The target is a bacterial RidA family protein: MQTIFTPNGPAPAGHYSQAVVHQGIVYVAGQLPFDPKDPETLPNDPGEQTRNALNNVRAILEAAGSSLSQVLQMTIYVTDIDHWPAVNTAYADIMGDHRPARAVVPVRDLKSGCLLEVQVIAAT

The starting binder is a nanobody, numbered sequentially along its chain: QLQLVESGGGLVQAGGSMRLSCAASGSGNFEYDGWHRQAPGKQRELVAAIHLDQSGADDSVKGRFTISRDNTKNTVYLQMNSLKVEDTAVYYCARYEDGPKYPVYWGQGTQVTVSS

Folding the sequences together gives this model.
Amino acid sequence: MQTIFTPNGPAPAGHYSQAVVHQGIVYVAGQLPFDPKDPETLPNDPGEQTRNALNNVRAILEAAGSSLSQVLQMTIYVTDIDHWPAVNTAYADIMGDHRPARAVVPVRDLKSGCLLEVQVIAAT
Amino acid sequence: QLQLVESGGGLVQAGGSMRLSCAASGSGNFEYDGWHRQAPGKQRELVAAIHLDQSGADDSVKGRFTISRDNTKNTVYLQMNSLKVEDTAVYYCARYEDGPKYPVYWGQGTQVTVSS
């Protein structure tokens, strides 16, 4: 079992790893839409937050020898299901032709007023 | 409250070396520390980061800059080798805290100037 760390992903500011790799599967920690280069910036738009969160997933997957095209399962937590149209547009643009198993789950408050969080399982 | 104080900056010739220090006061078990820099007219950027026993540097400084931590002194270091004029910037140390808000604690910054 291998833990993943990259400065290209957001700080794992707590008792967790950015990802864990075991037997060819990458388990990515929930990604909030913070920019690791400017962690105090959070866009107000749910679509832009989706792009940020998926870019964080991409950076962590690449550090693990994987990619967005190797995502097996994608879970998107949203604080309001009314965000879904903007989230889905940005998601589809980023993911392109790849269609992983996916769930969208409405939740209550996320950290720091984030509108969404993304959790990913991928192959290597 | 956590306070971070950078030291070690100054003027250095291109090709030279410099070590920055960031001393933390009132610290607990923070697990993530980073060095950021901001050049005139540019956005602040992450340079290097350390989490527990793992560390890494941005591609622009990979192989030249190394982050390390001495927990007995509650101090984080940035060793900068083979300095270039484009490394001229204010360098900030940062420490991240887990919680319902995602706070980043910043030092006041230390100027590094690389002359040709």

All structures and binding outcomes here are a computer model's predictions, not measurements.

## S55A

S55A, in the binder's CDR2, scores below the starting design, which remains the parent. The change removes a hydroxyl group, but neither sequence is placed reliably on the target, so no contact can account for the difference.

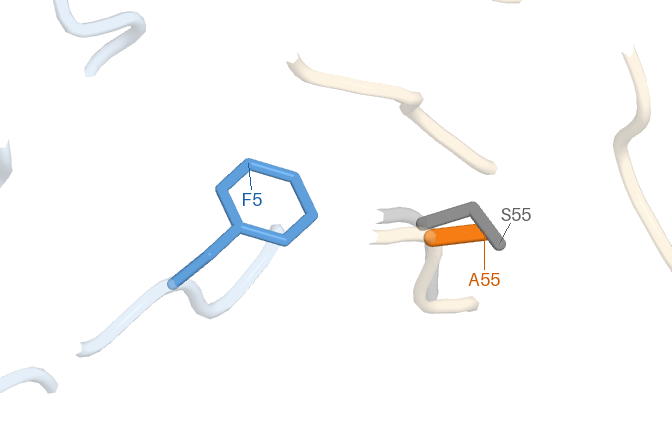
S55A beside target Phe5, with the old side chain in gray, the new one in orange and the target in blue. Dashes in these pictures mark polar contacts in a single prediction; some don't hold up in repeat predictions, and the text doesn't count them.

## K101E

K101E, a charge reversal in CDR3, is predicted to improve binding, and this variant becomes the parent. The nanobody now takes up a defined position, with Glu101 hydrogen bonded to target Ser112. Target Lys111 lies close by, so an acidic side chain plausibly suits this loop better than another lysine.

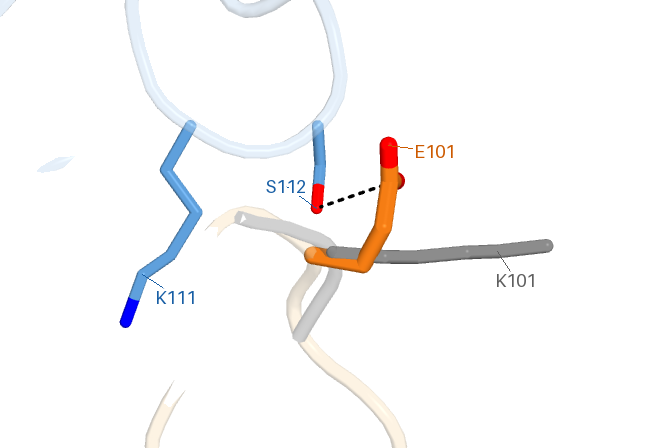
K101E with target Lys111 and Ser112.

## A49W/Q54V

The CDR2 pair A49W/Q54V scores far below the parent. Before the change, binder Ala49 grazes target Phe5 and Pro7, and binder Gln54 rests against Phe5; afterwards, the model finds no dependable binding arrangement. Tryptophan may be too large for the space around Ala49, though its effect cannot be separated from that of the valine.

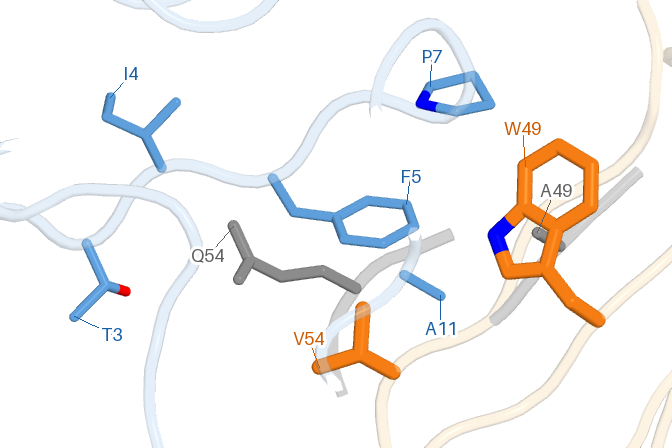
A49W/Q54V with target Thr3, Ile4, Phe5, Pro7 and Ala11.

## Q54L/P103L

Q54L/P103L is predicted to bind better, and both changes are carried forward. Binder Leu54 lies against target Phe5 as the glutamine did, offering the aromatic ring a more hydrophobic partner. Position 103, in CDR3, makes no persistent contact as either proline or leucine, but could influence the shape of the loop. Either change, or both, may supply the gain.

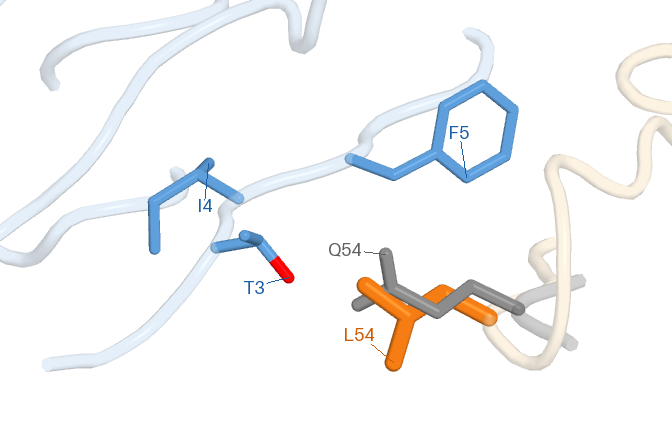
Q54L with target Thr3, Ile4 and Phe5.

## G99S

With G99S in CDR3, predicted binding is worse. Glycine and serine both form a backbone hydrogen bond to target Lys111, so the contacts leave the loss unexplained. The loop may favor a backbone conformation that glycine adopts more easily.

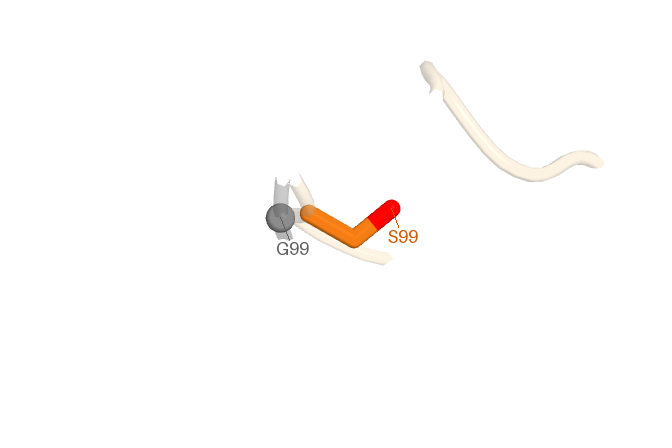
G99S, with no target residue near enough to be drawn.

## Y102W

Y102W scores below the parent. In CDR3, Tyr102 hydrogen bonds to the backbone of target Ala11 and sits against Ala13, Phe34 and Lys111, while its own backbone bonds to target Ser112. Tryptophan preserves the Phe34, Lys111 and Ser112 contacts, but leans on Ala11 instead of Ala13 and redirects its hydrogen bond to the backbone of target Pro39. Tyrosine's shape and hydroxyl position appear to fit this site better.

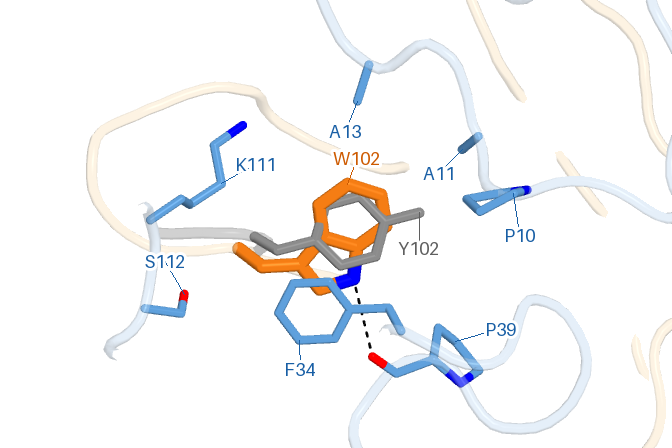
Y102W among target Ala11, Ala13, Phe34, Pro39, Lys111 and Ser112.

## D58F

D58F, in CDR2, is predicted to impair binding. Binder Asp58 only brushes target Lys37, whereas phenylalanine lies against target Pro7, Asn8 and Lys37. The added contact brings no net benefit, perhaps because a favorable negative charge near the lysine is lost.

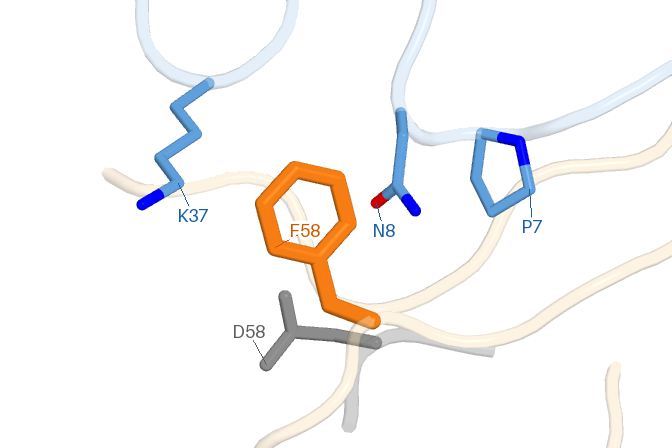
D58F with target Pro7, Asn8 and Lys37.

## P100N

The P100N variant scores far below the parent. Pro100, in CDR3, shares a main-chain hydrogen bond with target Ser112, and with asparagine the nanobody's placement becomes uncertain. Asparagine could in principle make the same bond, which suggests that proline contributes by shaping the loop.

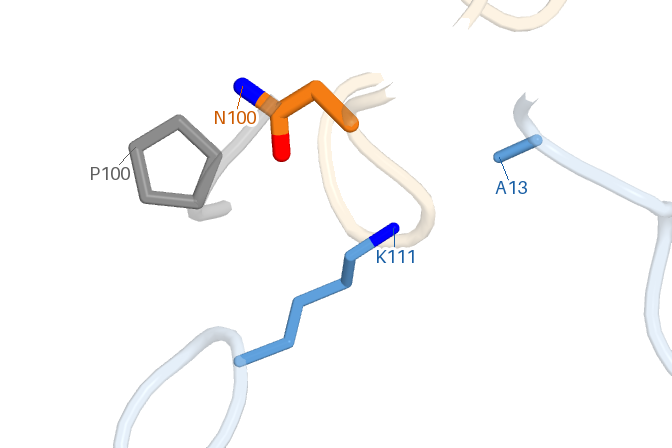
P100N overlaid on the parent's pose, with target Ala13 and Lys111.

## G56A

G56A is predicted to bind worse. Gly56, in CDR2, makes only glancing contact with target Phe5 and Pro7, and alanine packs against both. Even a methyl group may crowd this spot, or the backbone may need glycine's flexibility.

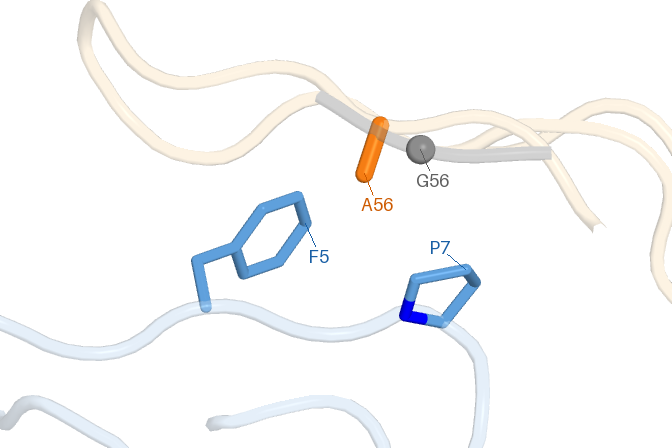
G56A with target Phe5 and Pro7.

## Y96L

Y96L, in CDR3, scores below the parent. Tyr96 spans target Ala11, Ala13 and Pro39, while leucine reaches only the two alanines. Binder Tyr32 also loses its contact with target Pro12, and binder Tyr102 its hydrogen bond to the Ala11 backbone. The ring thus seems both to cover the target and to support other binder side chains.

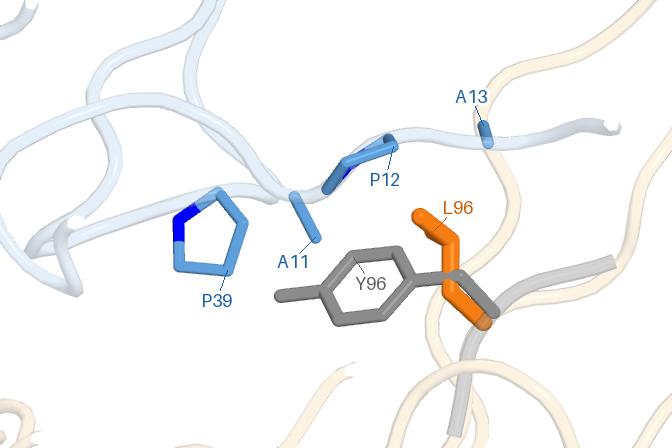
Y96L with target Ala11, Pro12, Ala13 and Pro39.

## D98Y

D98Y is predicted to impair binding severely. Asp98, in CDR3, fits against target Ala13 and Gly14, but the tyrosine variant has no well-defined position on the target. These small target residues allow a close approach to the backbone, which may leave little room for an aromatic ring.

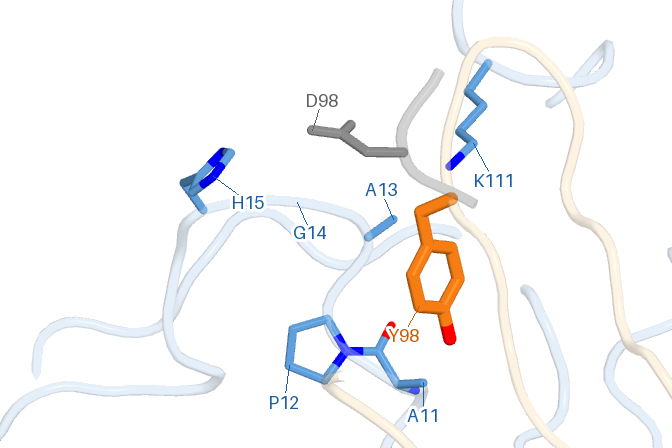
D98Y with target Ala11 through His15 and Lys111.

## D98K

D98K also scores far below the parent. Where aspartate lies against target Ala13 and Gly14, lysine gives no reliable complex. Both replacements at this position are larger and remove a negative charge near target Lys111, so size, charge or both may underlie the preference for aspartate.

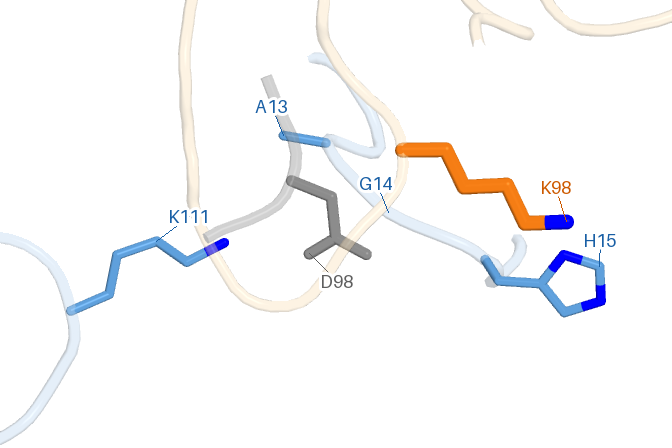
D98K overlaid on the parent's pose, with target Ala13, Gly14, His15 and Lys111.

## D33I

D33I, in CDR1, is predicted to bind far better and joins the changes kept in the parent. Neither aspartate nor isoleucine touches the target consistently, so direct contacts do not explain the gain. One possibility is that a hydrophobic, β-branched residue steadies the nanobody around neighboring Tyr32, which does meet the target.

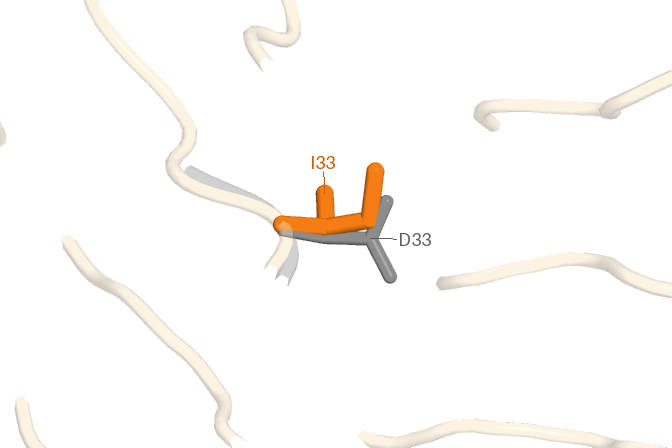
D33I, with no target residue near enough to be drawn.

## L54Y

L54Y scores below the new parent. Leucine and tyrosine at this CDR2 position both rest on target Thr3, in a strand, and on Phe5. The unchanged contacts offer no clear cause, although the larger, more polar tyrosine may fit this surface less well.

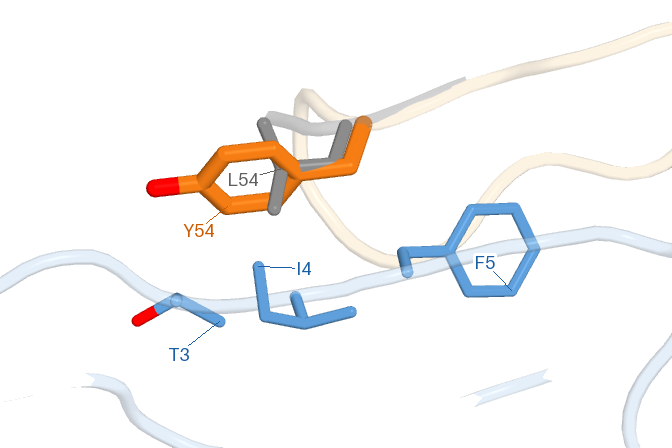
L54Y with target Thr3, Ile4 and Phe5.

## Y32W/G56M

For Y32W/G56M, predicted binding is far worse. In the parent, Tyr32 of CDR1 covers target Phe5, Ala11 and Pro12, and Gly56 of CDR2 skims Phe5 and Pro7. With both enlarged, the model cannot place the nanobody with confidence. Crowding around Phe5 is a reasonable inference, but the loss cannot be assigned to either change alone.

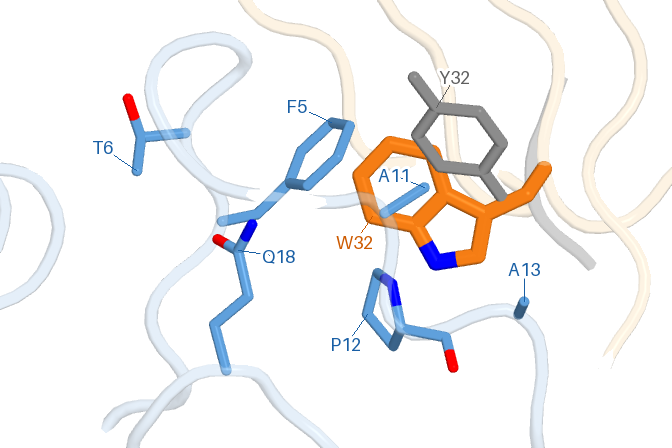
Y32W with target Phe5, Thr6, Ala11, Pro12, Ala13 and Gln18.

## G56Q/P100L

G56Q/P100L scores below the parent. Binder Gln56 settles against target Pro7, and binder Leu100 retains the main-chain bond to target Ser112, so that bond does not require proline. Target Lys111 gains a salt bridge with binder Asp98 but loses its hydrogen bond to the backbone of binder Gly99, suggesting a shift around CDR3. Single changes at both positions have already scored lower, and either could contribute here.

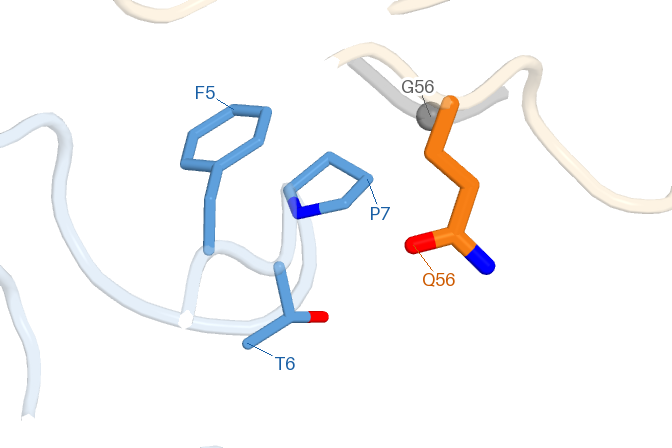
G56Q with target Phe5, Thr6 and Pro7.

## Y102G

Y102G is predicted to bind far worse. Removing the ring eliminates the hydrogen bond to target Ala11 and the packing against Ala13 and Phe34, leaving only faint contact with Lys111 and Ser112. The effect spreads along CDR3: Gly99 loses its bond to target Lys111, and Glu101 now bonds to target Ser112 through its backbone instead of its side chain. Tyr102 appears to anchor the surrounding loop.

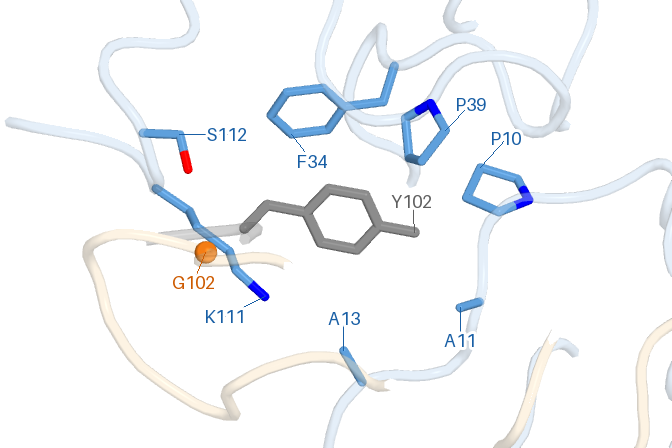
Y102G among target Ala11, Ala13, Phe34, Pro39, Lys111 and Ser112.

## The resulting design

The best design carries D33I/Q54L/K101E/P103L. It scores far above the starting nanobody, and its interface is predicted with confidence.

Its sequence is: QLQLVESGGGLVQAGGSMRLSCAASGSGNFEYIGWHRQAPGKQRELVAAIHLDLSGADDSVKGRFTISRDNTKNTVYLQMNSLKVEDTAVYYCARYEDGPEYLVYWGQGTQVTVSS

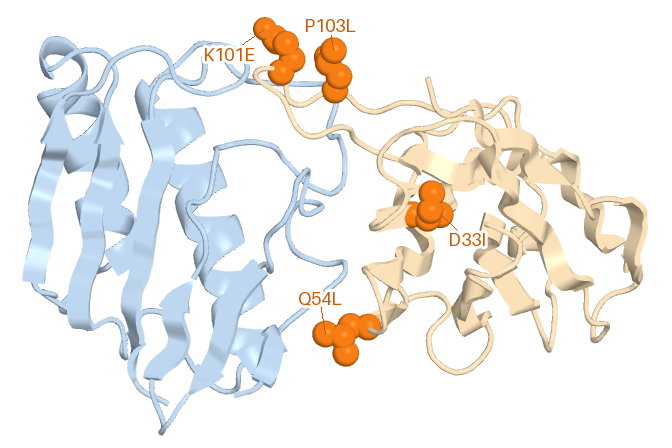
The whole final complex, with the target in pale blue, the binder in pale orange and the side chains changed by D33I/Q54L/K101E/P103L as orange spheres.

## What this target wants from a binder

The predictions favor a binder that covers a site made mostly of loops, with CDR3 providing most of the hydrogen bonds. Binder residues 99 to 102 bond to target Lys111 and Ser112, largely through their backbone. Among the residues tried, glycine is preferred at 99, proline at 100 and glutamate at 101. Tyrosines at 96 and 102 cover target Ala11 and Ala13 and reach Pro39 and Phe34, respectively, while the short, acidic Asp98 suits target Ala13 and Gly14.

Target Phe5 is the center of a second patch, surrounded by binder Tyr32, Ala49, His51 and Leu54. Here the predictions favor leucine over tyrosine at 54, and glycine at nearby 56. At 33, isoleucine is strongly preferred to aspartate despite making no steady contact. In the framework, Leu46 meets target Pro7, and Trp106 joins Val104 of CDR3 against target Glu40, though these three positions, like His51, are untested.

The changes to avoid, by these predictions, are lysine at 98 or 101, a bulky ring at 58 or 98, replacement of Tyr96 or Tyr102, and substitution of Gly56, Gly99 or Pro100. Tryptophan at 32 or 49 is also suspect, on the evidence of paired changes only. Added contact alone is a poor guide for this target, where several larger side chains touch more of the surface yet score lower.